# Mutating an antibody against glutaredoxin

The target is glutaredoxin: MTQNDVMIYSLSTCSHCKSTKRLLNECSVAYDFVDVDLTTGDERKAILDDIKKINPNCTFPTIKINDRVIVGYKEQEIREALGIS

The starting antibody Fv, numbered sequentially along each chain: VH: DVQLQESGPSLVKPSQTLSLTCSVTGDSSSDWFWSWIRKFPGNRLEYMGYVLVGGYQYYNPSLKSRISITRDTSKNQYYLDLNSVTTEDTATYYCANLDLEYWGQGTLVTVSA VL: DIVLTQSPATLSVTPGNSVSLSCRASQSIGTKLHWYQQKSHESPRLLIKYTSTLESGIPSRFRGRGRGTRFRLSINSVETEDFGMYFCQQSLRIPFTFGGGTKLEIK

Backbone model:
Amino acid sequence: MTQNDVMIYSLSTCSHCKSTKRLLNECSVAYDFVDVDLTTGDERKAILDDIKKINPNCTFPTIKINDRVIVGYKEQEIREALGIS
Amino acid sequence: DVQLQESGPSLVKPSQTLSLTCSVTGDSSSDWFWSWIRKFPGNRLEYMGYVLVGGYQYYNPSLKSRISITRDTSKNQYYLDLNSVTTEDTATYYCANLDLEYWGQGTLVTVSA
Amino acid sequence: DIVLTQSPATLSVTPGNSVSLSCRASQSIGTKLHWYQQKSHESPRLLIKYTSTLESGIPSRFRGRGRGTRFRLSINSVETEDFGMYFCQQSLRIPFTFGGGTKLEIK
């Protein structure tokens, strides 16, 4: 069974980022995340560069599900990308 | 090198809005977060919040109903508005990057009738 | 919020002697503790990041140590330019918080 590759670029202070994590937890979906505001130095710079390539507007959350990018907490789009209802 | 400079009025009357500008010069392309911090007369420092170049804003809960931090990325300027000030808001106000590595010179704002 | 408590509030020292300043956190912050110096009419200056890493241009007489909830800043052979305020700051959680400061003054 193929597992989705899920990455959440988030801020520790962001409520929509927390809502995204909550949705995935409730649906038992495995995901990785990073709280960009709690990273520093070269690590933060690299992460921001990666985000800029897929979301030039610099907004959070930025969610990557396999090859699909969803900007913001969009529950129906997230469910569709994961193949769940 | 990145340089920051605060500007705005040095005297504000109670109940008015304190409005300050942070002007950022130099190579700031790797800094996405810009912070405001204030230092009270008794040497207490308070982190006020930040704005992200993408527009996201974080405000310290101690200030959340009174504070607004905004930006104009075309001018590379970041703004602090603090509403309904009292004499307890008398402080030196600084802008800085998120990691608090480089700070502006600071501007003293006195709230007095 | 994470509370940082600095002690002593004032430390009087004759130049050439060594001092140690304390910062205590209300909960563990790992090594995410930073030290600043502020002289009269100047901005805070970052001295040490992540407990023990000296910022570029800071003299080696400054040294930091600690972990968890207890941190110290040492200044070996204090020089006249070292007098001023010293603050600790935590970066584990936002909002960032600062200690109340230690004033280092001439004895």
């Amino acid at each position: 069974m193929t597992q989705n590759d899920v990455m959440i670029y988030s801020l520790s202070t962001c409520s929509h980022c927390k809502s995204t994590k909550r949705l995935l937890n409730e649906c038992s979906v495995a995901y990785d995340f990073v709280d960009v505001d709690l990273t520093t130095g070269d690590e933060r710079k690299a992460i921001l560069d990666d985000i800029k390539k897929i979301n030039p507007n610099c907004t959070f959350p930025t969610i990557k599900i396999n090859d699909r990018v969803i900007v913001g907490y969009k529950e129906q789009e997230i469910r569709e990308a994961l193949g769940i209802s | 090198d990145v340089q920051l400079q605060e500007s705005g009025p040095s005297l504000v009357k109670p109940s008015q809005t304190l409005s300050l500008t942070c002007s950022v010069t130099g190579d700031s392309s790797s800094d996405w977060f810009w912070s405001w911090i204030r230092k009270f007369p008794g040497n207490r420092l308070e982190y006020m919040g930040y704005v992200l170049v993408g527009g996201y804003q974080y405000y310290n809960p101690s200030l959340k109903s009174r504070i607004s931090i905004t930006r104009d990325t075309s001018k590379n300027q970041y703004y602090l508005d603090l509403n309904s000030v009292t004499t307890e808001d008398t402080a030196t106000y600084y802008c800085a990057n998120l990691d608090l590595e480089y700070w502006g010179q600071g501007t003293l704002v006195t709230v007095s009738a | 919020d994470i509370v940082l408590t600095q002690s002593p509030a004032t430390l009087s020292v004759t130049p050439g002697n060594s001092v140690s300043l304390s910062c205590r956190a209300s909960q563990s912050i790992g090594t995410k503790l930073h030290w600043y110096q502020q002289k009269s009419h100047e901005s805070p200056r970052l001295l040490i990041k992540y407990t023990s890493t000296l910022e570029s241009g800071i003299p080696s007489r400054f040294r930091g140590r600690g972990r968890g909830t207890r941190f110290r800043l040492s200044i070996n052979s204090v020089e006249t330019e070292d007098f001023g305020m010293y603050f600790c700051q935590q970066s584990l959680r936002i909002p960032f918080t600062f200690g109340g400061g230690t004033k280092l003054e001439i004895k």

All structures and outcomes here are computed, so each verdict comes from a prediction and not from an assay.

## 1. Heavy Y58R

Heavy Tyr58 rests against target Thr13. Is binding enhanced by Y58R?

Prediction: No, greatly diminished. The complex cannot be modelled reliably, so contacts offer no explanation. The starting sequence remains the working design.

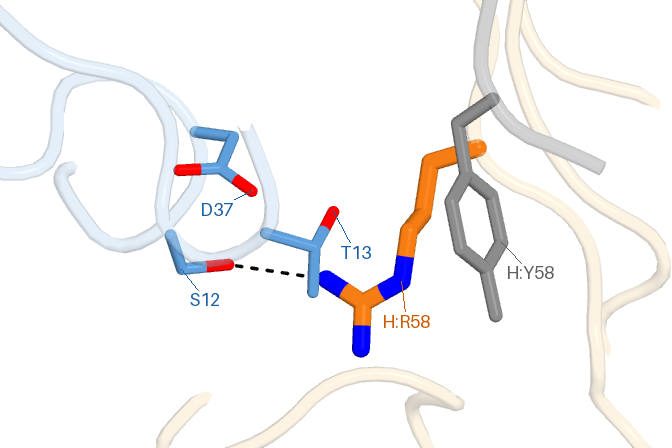
Heavy Y58R beside target Ser12, Thr13 and Asp37, with the old side chain gray, the new one orange and target residues blue. Here and below, any dashes link polar atoms that lie close in one sampled model; the text goes by what most predictions agree on, which may be fewer bonds.

## 2. Heavy L52F

Heavy Leu52 touches target Phe60. If L52F is made, does binding suffer?

Prediction: No, it improves. Heavy Phe52 reaches target Leu48 and Cys58 as well as Phe60, so the ring probably fills this hydrophobic patch better. Heavy Tyr50 also gains a hydrogen bond to target Asp37. L52F joins the working design.

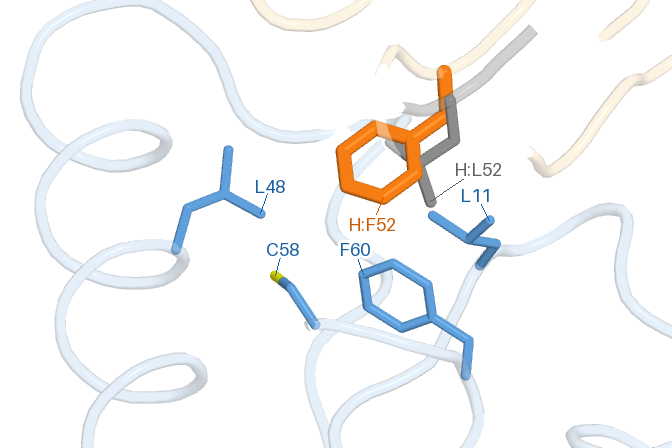
Heavy L52F with target Leu11, Leu48, Cys58 and Phe60.

## 3. Heavy F33I and Y56L

Heavy Phe33 sits among target Leu11, Val36, Asp37 and Arg44. Heavy Tyr56 touches target Leu11 and hydrogen-bonds to Thr13 and Cys14. Does the antibody bind better or worse after F33I and Y56L?

Prediction: Much worse. No dependable binding arrangement emerges. Losing either ring, or the tyrosine's hydroxyl, could be responsible.

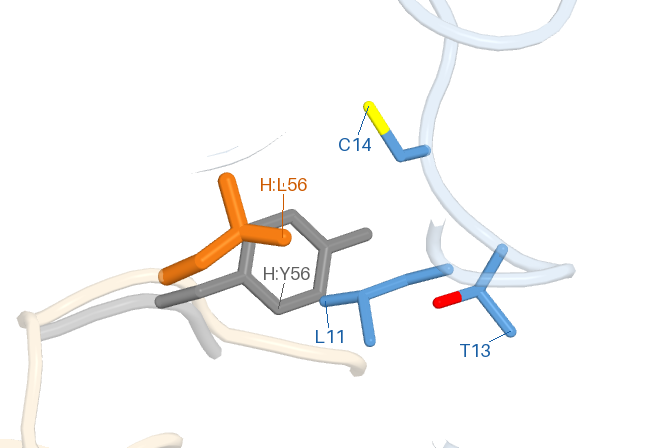
Heavy Y56L with target Leu11, Thr13 and Cys14.

## 4. Heavy L98I

Heavy Leu98, in CDR-H3, lies against target Asp37 and Arg44. Does L98I enhance binding?

Prediction: No, it falls sharply. Isoleucine keeps target Asp37 but loses Arg44. It has leucine's volume but branches nearer the backbone, which suggests that shape matters here.

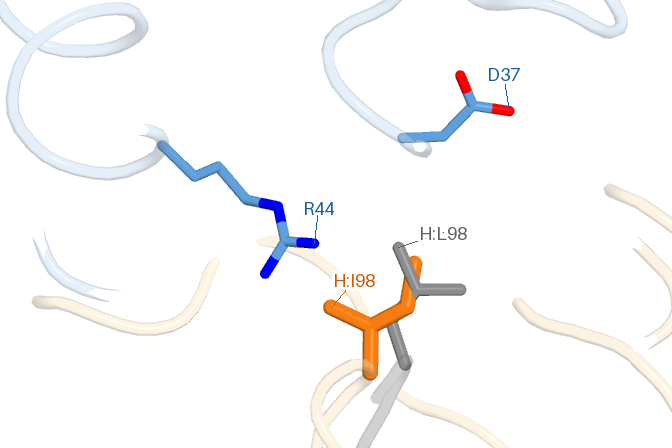
Heavy L98I with target Asp37 and Arg44.

## 5. Heavy Y50H and Y58W

In CDR-H2, heavy Tyr50 hydrogen-bonds to target Thr13 and Asp37, and heavy Tyr58 touches the same threonine. Does binding suffer with Y50H and Y58W?

Prediction: Yes, badly. Heavy Trp58 still meets target Thr13, but heavy His50 makes no lasting contact. Histidine may be too short to replace the tyrosine's bonds, though the bulky tryptophan could share the blame.

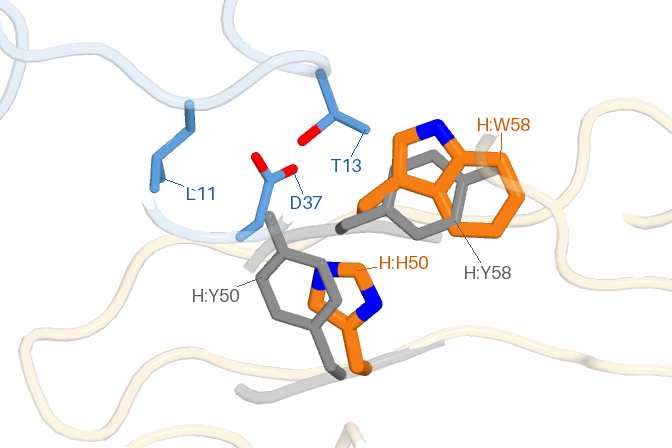
Heavy Y50H and Y58W with target Leu11, Thr13 and Asp37.

## 6. Heavy S30K and Y58S

Heavy Ser30 grazes target Lys45, while heavy Tyr58 leans on target Thr13. Is binding better or worse after S30K and Y58S?

Prediction: Neither, it should be similar. Heavy Lys30 finds no stable partner. Heavy Ser58 hydrogen-bonds to target Thr13 as heavy Tyr50 loses its bond there, perhaps an even trade. Neither mutation is kept.

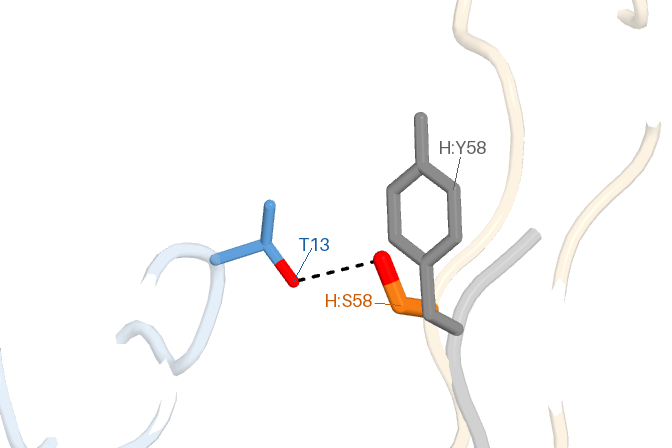
Heavy Y58S with target Thr13.

## 7. Heavy D99N and light I94G

Heavy Asp99 touches target Thr40 and forms a salt bridge with Arg44. Light Ile94 contacts target Thr13, Asp37 and Leu38. Is binding enhanced by the variant carrying D99N and I94G?

Prediction: No, severely diminished. The antibody's placement becomes uncertain. Asparagine lacks the charge for a salt bridge and glycine has no side chain to pack, so either loss might explain it.

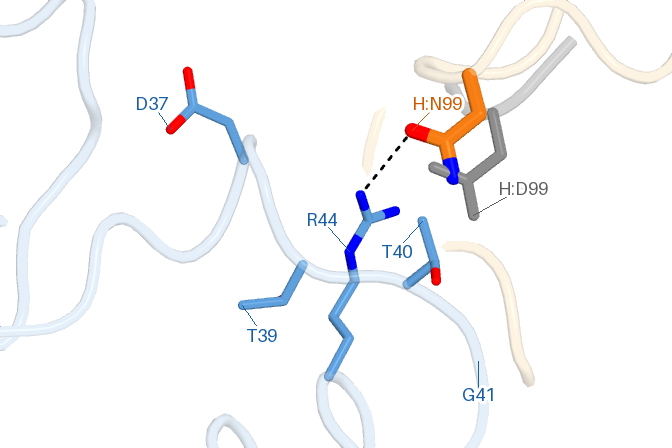
Heavy D99N with target Asp37, Thr39, Thr40, Gly41 and Arg44.

## 8. Heavy F33W and Y56F

Heavy Phe33 contacts target Leu11, Val36, Asp37 and Arg44, and heavy Tyr56 hydrogen-bonds to target Thr13 and Cys14. Does binding suffer with F33W and Y56F, which keep both positions aromatic?

Prediction: Yes, greatly. Heavy Trp33 trades target Leu11 and Val36 for Leu48. Heavy Phe56 touches target Leu11 and Cys14 but, lacking a hydroxyl, loses the hydrogen bonds. Both mutations plausibly contribute.

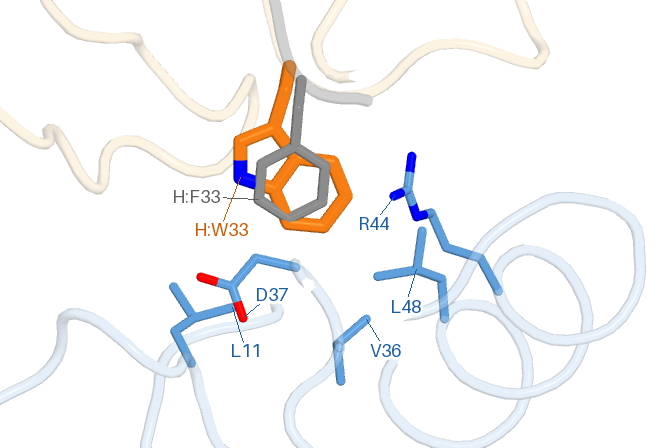
Heavy F33W with target Leu11, Val36, Asp37, Arg44 and Leu48.

## 9. Heavy W32Y and Y50W

Heavy Trp32 lies on the target's helical Leu48 and Lys52, while heavy Tyr50 hydrogen-bonds to target Thr13 and Asp37. Is binding better or worse after W32Y and Y50W?

Prediction: Worse, apparently. Heavy Tyr32 keeps both neighbours and adds a hydrogen bond to target Lys52. Heavy Trp50 touches target Asp37 but forms neither original bond, and heavy Tyr56 loses its bonds to target Thr13. Those losses may outweigh the gains.

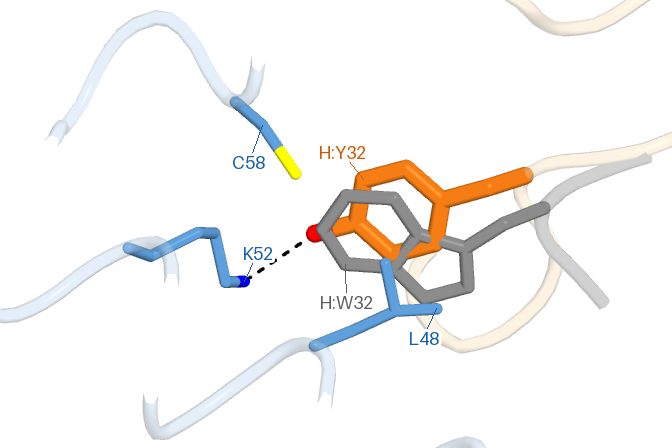
Heavy W32Y with target Leu48, Lys52 and Cys58.

## 10. Heavy Y58R alongside Phe52

Heavy Tyr58 still rests on target Thr13. Does Y58R enhance binding now that the working design carries heavy Phe52?

Prediction: No, it is again much diminished. Heavy Arg58 touches target Thr13 and hydrogen-bonds to Ser12, but heavy Tyr50 and Tyr56 lose their bonds to that threonine. The long, charged side chain seems to disturb its neighbours.

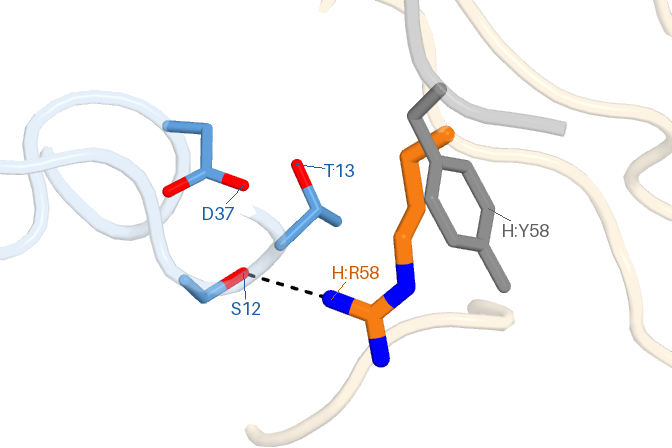
Heavy Y58R with target Ser12, Thr13 and Asp37.

## 11. Light I94L

Light Ile94, in CDR-L3, nestles against target Thr13, Asp37 and Leu38. If I94L is made, does binding suffer?

Prediction: Yes, it suffers. Of those target residues, leucine retains only Leu38. Branching close to the backbone probably fits this spot better.

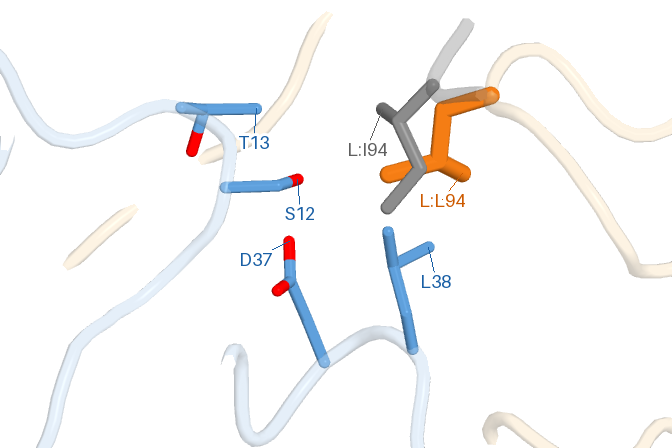
Light I94L with target Ser12, Thr13, Asp37 and Leu38.

## 12. Heavy W32M and light Y50L

Heavy Trp32 contacts target Leu48 and Lys52, while light Tyr50 only brushes target Thr40. Is binding better or worse after heavy W32M and light Y50L?

Prediction: Better. Heavy Met32 keeps both contacts and light Leu50 settles onto target Thr40. Heavy Asp99 and light Lys32 gain hydrogen bonds to the target backbone at Gly41 and Leu38 respectively, although heavy Phe52 loses some packing. Slimmer side chains may let the loops sit closer, but neither mutation can be credited alone. Both enter the working design.

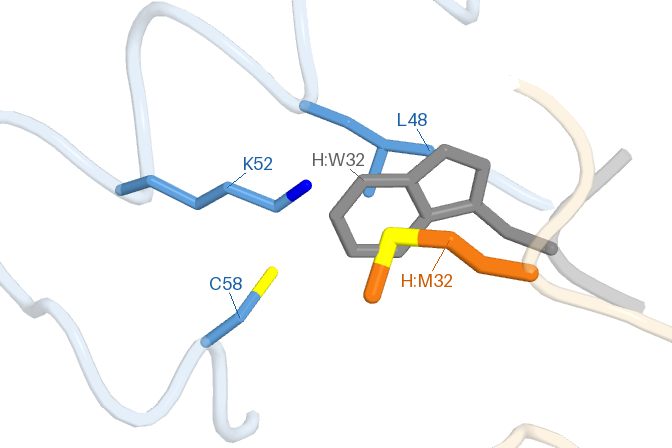
Heavy W32M with target Leu48, Lys52 and Cys58.

## 13. Heavy G54N and light L50F

Heavy Gly54, in CDR-H2, has no consistent target contact, and light Leu50 touches target Thr40. Is binding enhanced by G54N with L50F?

Prediction: Yes, enhanced. Heavy Asn54 hydrogen-bonds to the backbone of target Asn57 and Cys58, light Phe50 stays on target Thr40, and heavy Phe52 regains target Leu48 and Cys58. The amide plausibly anchors its loop, though the new ring may also help. Both mutations are carried forward.

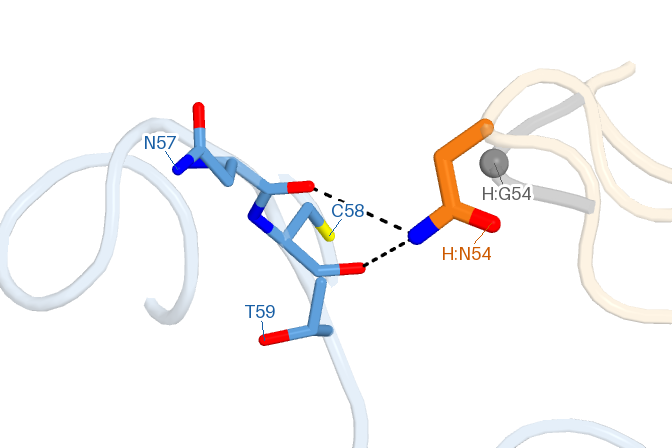
Heavy G54N with target Asn57, Cys58 and Thr59.

## 14. Heavy F33I

Heavy Phe33, in CDR-H1, still spans target Leu11, Val36, Asp37 and Arg44. Does binding suffer with F33I alone?

Prediction: Yes, severely. Isoleucine manages only a glancing contact with target Arg44. Hydrophobicity alone seems insufficient without the ring's reach and flat shape.

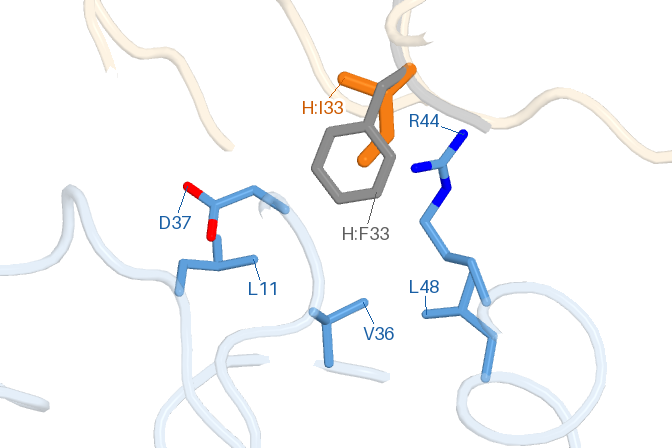
Heavy F33I with target Leu11, Val36, Asp37, Arg44 and Leu48.

## 15. Heavy M32I and F33W

Heavy Met32 touches target Leu48 and Lys52, and heavy Phe33 meets target Leu11, Val36, Asp37 and Arg44. Is binding better or worse after M32I and F33W?

Prediction: Far worse. Heavy Ile32 loses target Lys52, and heavy Trp33 exchanges target Val36 for Leu48, which heavy Phe52 no longer reaches. The larger ring may crowd that neighbour, though its effect cannot be separated from that of M32I.

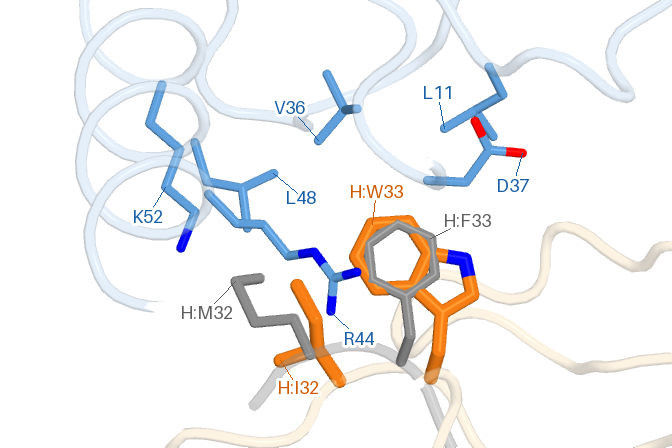
Heavy M32I and F33W with target Leu11, Val36, Asp37, Arg44, Leu48 and Lys52.

## What does this target want?

The best design is variant 13, carrying heavy W32M, L52F and G54N with light Y50F. It is predicted to bind far better than the start, with a confidently modelled interface.

Its sequence: VH: DVQLQESGPSLVKPSQTLSLTCSVTGDSSSDMFWSWIRKFPGNRLEYMGYVFVNGYQYYNPSLKSRISITRDTSKNQYYLDLNSVTTEDTATYYCANLDLEYWGQGTLVTVSA VL: DIVLTQSPATLSVTPGNSVSLSCRASQSIGTKLHWYQQKSHESPRLLIKFTSTLESGIPSRFRGRGRGTRFRLSINSVETEDFGMYFCQQSLRIPFTFGGGTKLEIK

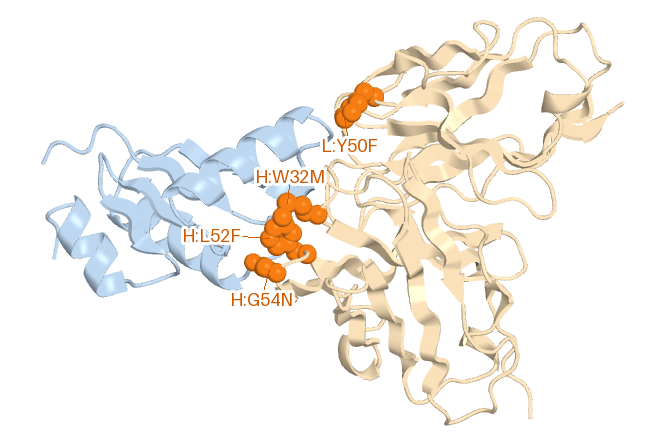
The final complex, with the target pale blue, the antibody pale orange and side chains that differ from the start as orange spheres.

Around target Asp37 and Arg44, the predictions favor precise shapes: phenylalanine at heavy 33, leucine at heavy 98 and isoleucine at light 94. They also favor the hydroxyls of heavy Tyr50 and Tyr56 near target Thr13 and the charge of heavy Asp99 opposite target Arg44, although that evidence comes from paired mutations.

Heavy 52 does better with phenylalanine against target Leu48, Cys58 and Phe60. Paired mutations further support flexible methionine at heavy 32, a backbone-bonding asparagine at heavy 54 and a nonpolar side chain at light 50.

The predictions argue against arginine at heavy 58, isoleucine and probably tryptophan at heavy 33, and treating leucine and isoleucine as interchangeable.